# Reshaping a minibinder against a Neisseriaceae nuclease-like protein

Target, a nuclease-like protein from Neisseriaceae: MTLSAALLSGFILLSSACAKSVEVENPEQADNARIYHATVKNVHDGDTIRVTDGHGREIRIRMAYIDAPELNQAHGQSSRDALRTVLQRQNVQIEVFDTDQYGRQVARVLLDGRDVNLQQIRQGNAWHYRSIARRNQNPADYAQYERSEAAAKQERAGLWRDRNPMAPWTYRQQQRRNEQ

Starting binder, 74 residues: QNKKKIKKLYKELDERVDEFRKKKKKAKKEGDVSDKTKEELGELLDEIEDLIEELYELMGGDYEPLDYYLNQIR

Predicted complex (target, then binder):
Amino acid sequence: MTLSAALLSGFILLSSACAKSVEVENPEQADNARIYHATVKNVHDGDTIRVTDGHGREIRIRMAYIDAPELNQAHGQSSRDALRTVLQRQNVQIEVFDTDQYGRQVARVLLDGRDVNLQQIRQGNAWHYRSIARRNQNPADYAQYERSEAAAKQERAGLWRDRNPMAPWTYRQQQRRNEQ
Amino acid sequence: QNKKKIKKLYKELDERVDEFRKKKKKAKKEGDVSDKTKEELGELLDEIEDLIEELYELMGGDYEPLDYYLNQIR
Repeated sequence: MTLSAALLSGFILLSSACAKSVEVENPEQADNARIYHATVKNVHDGDTIRVTDGHGREIRIRMAYIDAPELNQAHGQSSRDALRTVLQRQNVQIEVFDTDQYGRQVARVLLDGRDVNLQQIRQGNAWHYRSIARRNQNPADYAQYERSEAAAKQERAGLWRDRNPMAPWTYRQQQRRNEQ
Repeated sequence: QNKKKIKKLYKELDERVDEFRKKKKKAKKEGDVSDKTKEELGELLDEIEDLIEELYELMGGDYEPLDYYLNQIR
């Protein structure tokens, strides 16, 4: 029983012959290339958080495929507060889909295996952002996000209590046009 | 009705995508770019994505023509 554990000590300085096999047994590099553990440091709004990874790096996360109301838009603060209640100071897994040139990761946030991006949609705290998602999102996830948004609308959850709530992309375009 | 609005949005989308591509090409040709140029490219991308989302909503979700524009900004 314990002798199998002693053979794994071969990655301690048996580097000549075992170095290549030790590299294969590094689970952070082989198994978790796009998923990592982090602690949520703060929740900026209903689809943006900041986390600290296992190396102490602070990383901004844009929650993929959803779009929450802006903070100064109707429902923006309630969307953020709902996300904060769920995520503040929690340990999460970050599944990274993309990283922009400013180091912000576009990602799914998992809490105890649950998709929190999806939860924001299901509770009426964000829209499914479809044009990008149609092309890039896993098709089964796309269908699940669509069903969850439909359920949120039918139940009049959160922002869907308004009969015709303004989408964040429409709100942003109005702000752009007004500033010109 | 929606056809006029869709046409106007496509014209706006064409203009923003053209602006993005010209600015990106110039920045690449000149090497390292300023933080200002990076910010302007990012803001153009955000605007393009929002225009695409508006069009997607108006067109009932059936959307092969917009894949052309998504390819132009990658």

The site on the target combined two helical stretches, one bearing Arg130, Ser131, Ile132, Arg134 and Arg135, the other Trp169, Arg172, Gln173, Arg176 and Arg177. A loop supplied Tyr129. The binder met this basic surface mainly with its acidic second helix, assisted by its third.

All target–binder complexes here were modeled, so every binding outcome is a prediction rather than a measurement. Each mutant was compared with the parent sequence, meaning the best design up to that point.

## The third helix and target Arg135

Leu70Phe was predicted to stabilize the complex greatly. In the binder's third helix, leucine had rested against target Arg135 alone, whereas phenylalanine also reached Ser131 and Ile132. The broader ring probably covered this patch more fully. The binder also shifted, gaining a salt bridge from its Glu57 to target Arg130 and losing one from its Asp67 to target Arg134. This mutant became the parent sequence.

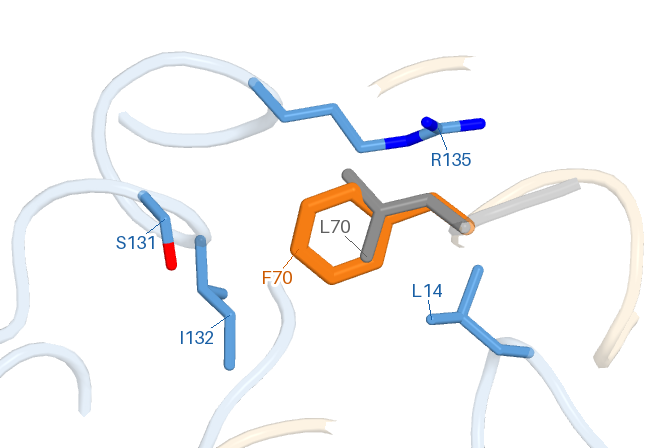
Leu70Phe near target Ser131, Ile132 and Arg135, with the old binder overlaid on the new pose, the old side chain gray, the new one orange and target residues blue. The close-ups each come from a single predicted structure, whose polar contacts are dashed; some don't hold up in repeat predictions, and the text doesn't count them.

Asp67Asn, about a turn away, was predicted to impair binding and was dropped. The binder's aspartate had by then paired with target Arg135, and asparagine reduced that salt bridge to a hydrogen bond. Since the two side chains are similar in size, the missing charge was the likely cause.

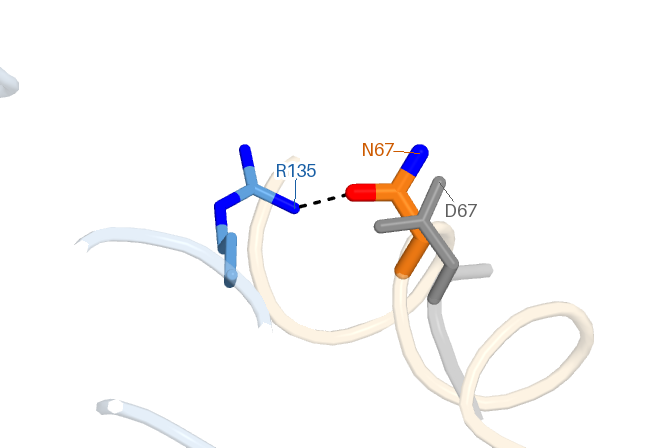
Asp67Asn beside target Arg135.

## The first and second helices

With Ile52Ser, the predicted complex was strongly destabilized. Both side chains at this second-helix position only grazed target Ser131, but the binder moved and its Glu57 lost the salt bridge to target Arg130. Isoleucine may have supported the helical packing in a way that small, polar serine could not.

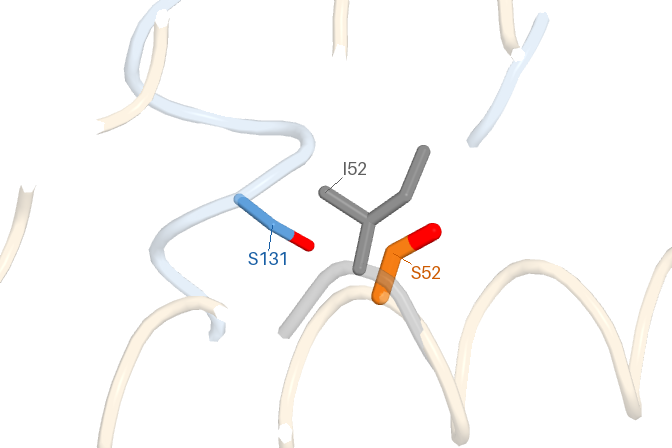
Ile52Ser beside target Ser131.

Phe20Val, in the first helix, was predicted to impair binding severely. Neither residue touched the target consistently, so direct contacts offered no explanation. The binder's position changed, perhaps because removing the ring disturbed its own core.

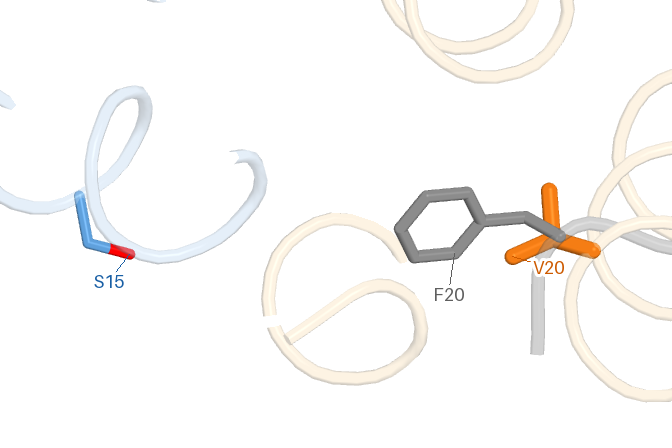
Phe20Val with target Ser15.

Glu39Gln was predicted to destabilize the complex. Before and after, this second-helix residue merely brushed target Tyr102. The binder shifted, but the contacts did not reveal why removing the charge mattered.

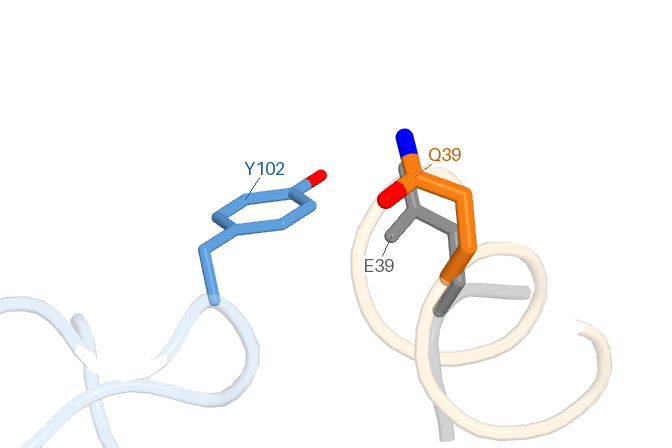
Glu39Gln beside target Tyr102.

Leu45Tyr left predicted binding essentially unchanged. Tyrosine lay against target Gln101 as leucine had, and new contacts from binder Glu54 to target Gln173 and Arg177 brought no net benefit. The parent sequence still carried only Leu70Phe.

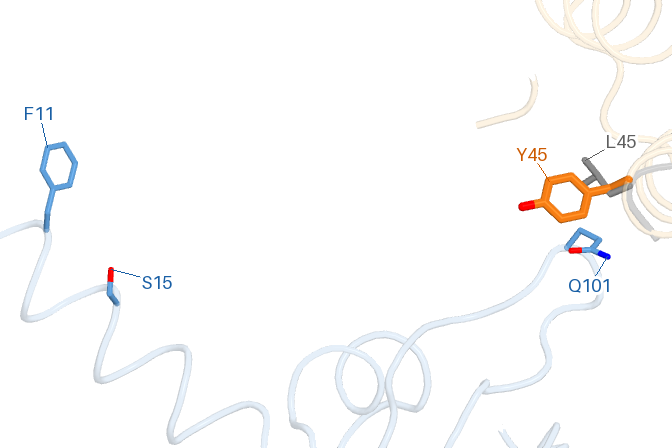
Leu45Tyr with target Phe11, Ser15 and Gln101.

## Around target Arg130 and Ser131

Glu53Lys was predicted to impair binding and was set aside. From the binder's second helix, glutamate had nestled against target Tyr129 and Trp169, hydrogen-bonding to the backbone of Arg130 and Ser131 and to the Ser131 side chain. Lysine kept the aromatic packing and formed a salt bridge with the target's Asp67, but lost those hydrogen bonds and brought positive charge near target Arg172. The new ion pair apparently could not repay those costs.

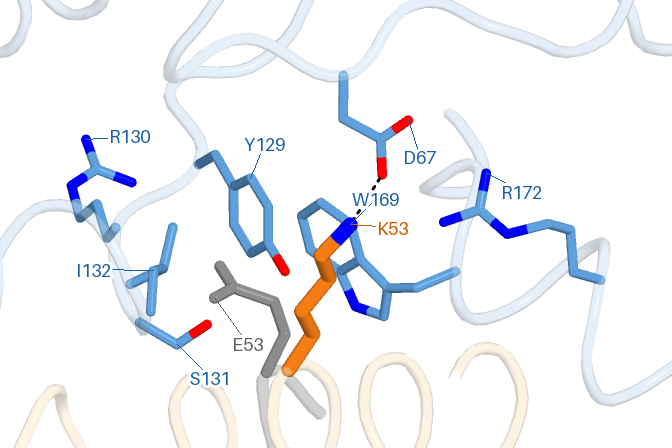
Glu53Lys among target Asp67, Tyr129, Arg130, Ser131, Trp169 and Arg172.

Tyr56Gly was predicted to destabilize the complex, so tyrosine stayed. Its ring had lain against target Arg130 and Ser131, while glycine made no lasting contact. The salt bridge from binder Glu57 to target Arg130 also vanished. Lost packing, and perhaps glycine's poor helix propensity, seemed to outweigh the contacts gained elsewhere.

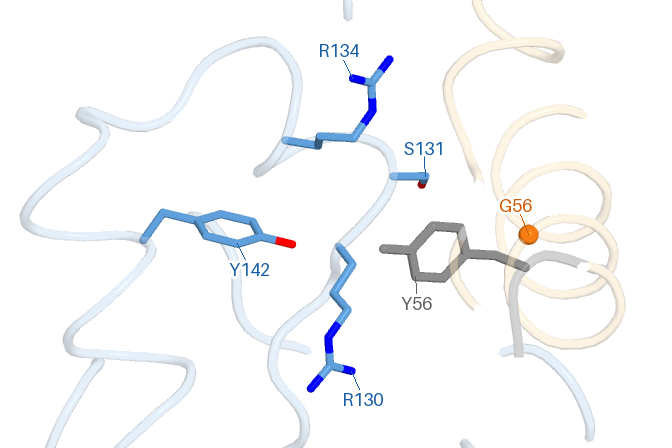
Tyr56Gly with target Arg130, Ser131, Arg134 and Tyr142.

Tyr63Leu was predicted to improve binding. In the third helix, tyrosine had packed against target Arg134 and Arg135 and hydrogen-bonded to the latter. Leucine gave up that bond but touched both arginines and Ser131 as well. Its compact shape may have let the binder settle more favorably, since binder Gly42 and Glu47 gained hydrogen bonds to target Gln101 and Gln173, respectively. The substitution joined Leu70Phe in the parent sequence.

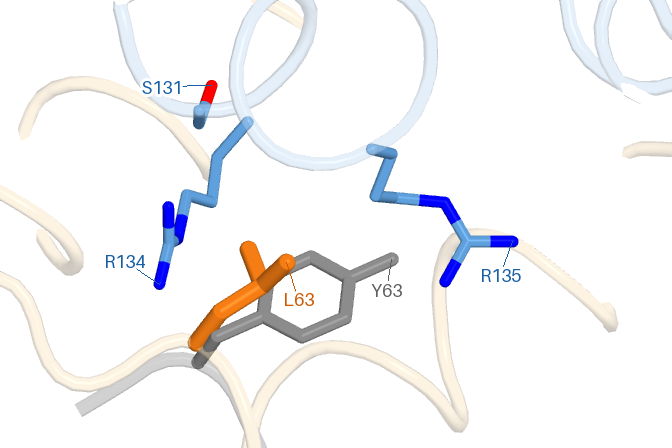
Tyr63Leu against target Ser131, Arg134 and Arg135.

## From target Arg177 to Tyr129 and Trp169

Glu12Asp made little difference to the predicted stability of the complex and was not kept. The shorter first-helix side chain lost its salt bridge to target Arg177, while binder Glu54 gained hydrogen bonds to target Trp169 and Thr170. Either the bridge contributed little or the rearrangement compensated for it.

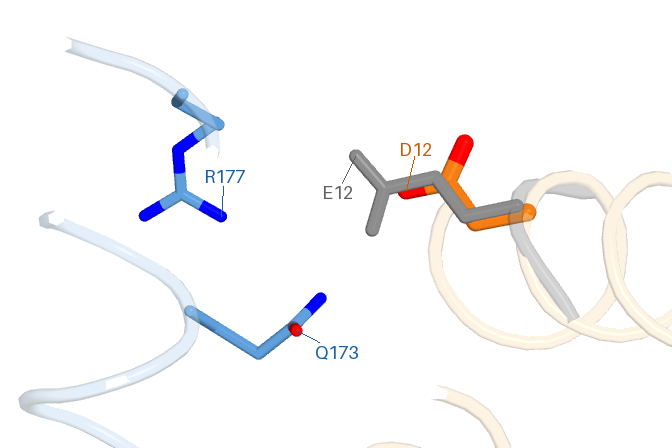
Glu12Asp near target Gln173 and Arg177.

For Glu49Leu, the prediction was impaired binding. This second-helix position kept its backbone hydrogen bond to target Tyr129 but no longer packed against Ile132. The binder also shifted, and its Gly42 lost hydrogen bonds to target Gln101 and Tyr102. A hydrophobic neighbor such as Ile132 was thus no guarantee that a hydrophobic substitution would help.

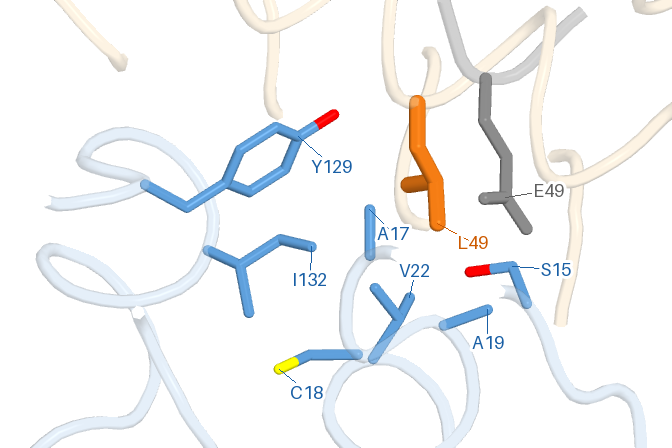
Glu49Leu with target Tyr129, Ile132 and N-terminal residues including Ser15 and Cys18.

Glu49Asp was predicted to leave binding about the same, and glutamate was retained. Aspartate preserved the backbone hydrogen bond and the contact with target Ile132, and also packed against target Ser16 and Tyr129. Side-chain length seemed negotiable when the acid remained.

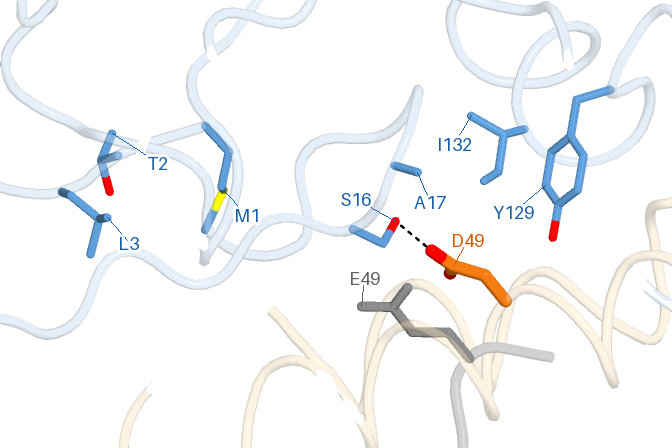
Glu49Asp with target Ser16, Tyr129 and Ile132.

Glu54Asn neither stabilized nor destabilized the predicted complex appreciably. The second-helix glutamate had only skimmed target Trp169 and Thr170, whereas asparagine packed on the former and hydrogen-bonded to the latter. These closer contacts yielded no net gain, and the parent sequence stood.

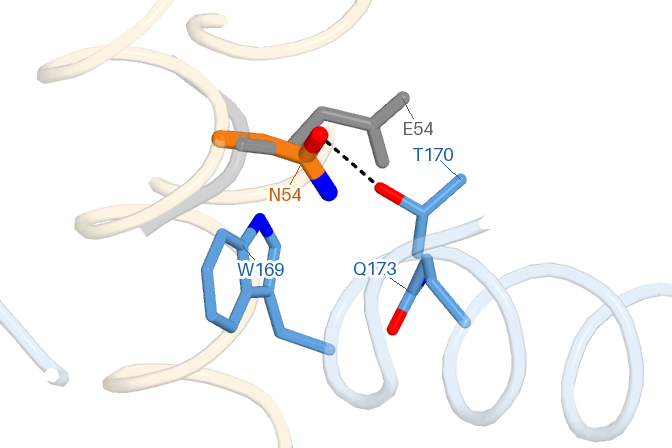
Glu54Asn near target Trp169, Thr170 and Gln173.

Glu53Lys, now made in the Tyr63Leu/Leu70Phe parent sequence, was predicted to destabilize the complex sharply. Lysine again paired with the target's Asp67, and this time hydrogen-bonded to Tyr129. As before, it forfeited the bonds to target Arg130 and Ser131 and sat near Arg172. An amine cannot accept hydrogen bonds when protonated, which probably made it a poor match in both backgrounds.

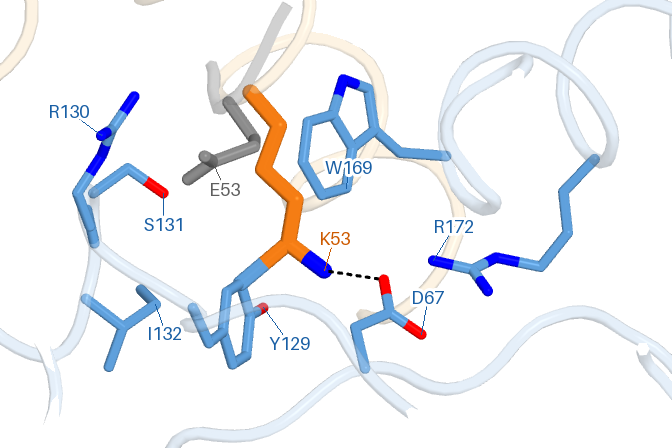
Glu53Lys with target Asp67, Tyr129, Arg130, Ser131, Trp169 and Arg172.

Glu49Tyr was predicted to impair binding greatly and was discarded. Tyrosine kept both the backbone hydrogen bond to target Tyr129 and the packing on Ile132, so local contacts did not explain the drop, although binder Glu47 lost its hold on target Gln173. Together with the leucine and aspartate mutants, this suggested a preference for negative charge at position 49.

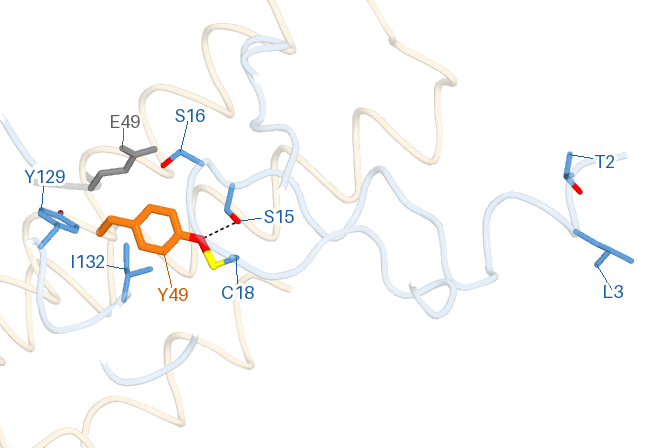
Glu49Tyr with target Tyr129, Ile132 and N-terminal residues including Ser15 and Ser16.

Glu53Gln was predicted to stabilize the complex. Glutamine preserved the hydrogen bonds to target Arg130 and Ser131 and the packing on Tyr129 and Trp169, and added packing against Ser131. Binder Glu54 also gained hydrogen bonds to target Trp169 and Thr170. Position 53 therefore seemed to need a hydrogen-bond acceptor rather than a charge, and a neutral amide may have cost less to bury than a carboxylate. This substitution was kept.

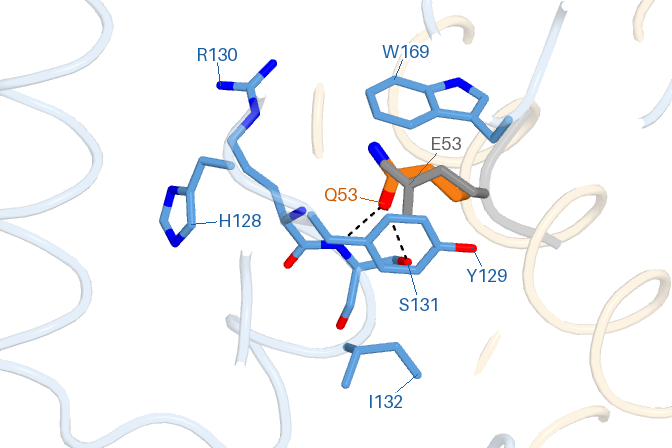
Glu53Gln among target His128, Tyr129, Arg130, Ser131, Ile132 and Trp169.

## The whole interface

The best design was Glu53Gln/Tyr63Leu/Leu70Phe. Its interface was modeled with confidence, and it was predicted to bind far better than the starting binder.

Its sequence: QNKKKIKKLYKELDERVDEFRKKKKKAKKEGDVSDKTKEELGELLDEIEDLIQELYELMGGDLEPLDYYFNQIR

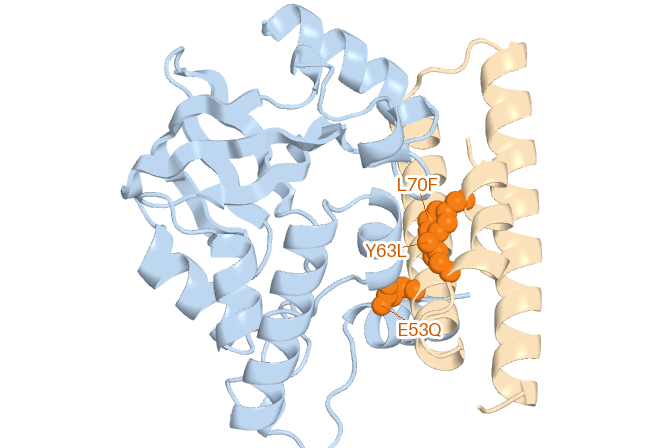
The final complex, with the target pale blue, the binder pale orange and the side chains that differ from the start as orange spheres.

## What the target asks of a binder

At the center of the site, the predictions favored glutamine at binder position 53, packed against target Tyr129 and Trp169 and hydrogen-bonded to Arg130 and Ser131. Along the target helix from Arg130 to Arg135, they favored packing by binder Tyr56, Leu63 and Phe70, with the ring at 70 giving the largest predicted gain.

Acidic side chains were favored at binder positions 39, 49 and 67, the last pairing with target Arg135. Binder Asp50 formed salt bridges with target Arg172 and Arg176, and Glu57 with Arg130, though neither position was varied. Binder positions 12, 45 and 54 tolerated the substitutions tried.

The predictions argued against lysine at 53, leucine or tyrosine at 49, glycine at 56, and neutralizing the acids at 39 or 67. They also argued strongly against shrinking binder Phe20 or Ile52, which had little contact with the target but may have held the binding surface in shape.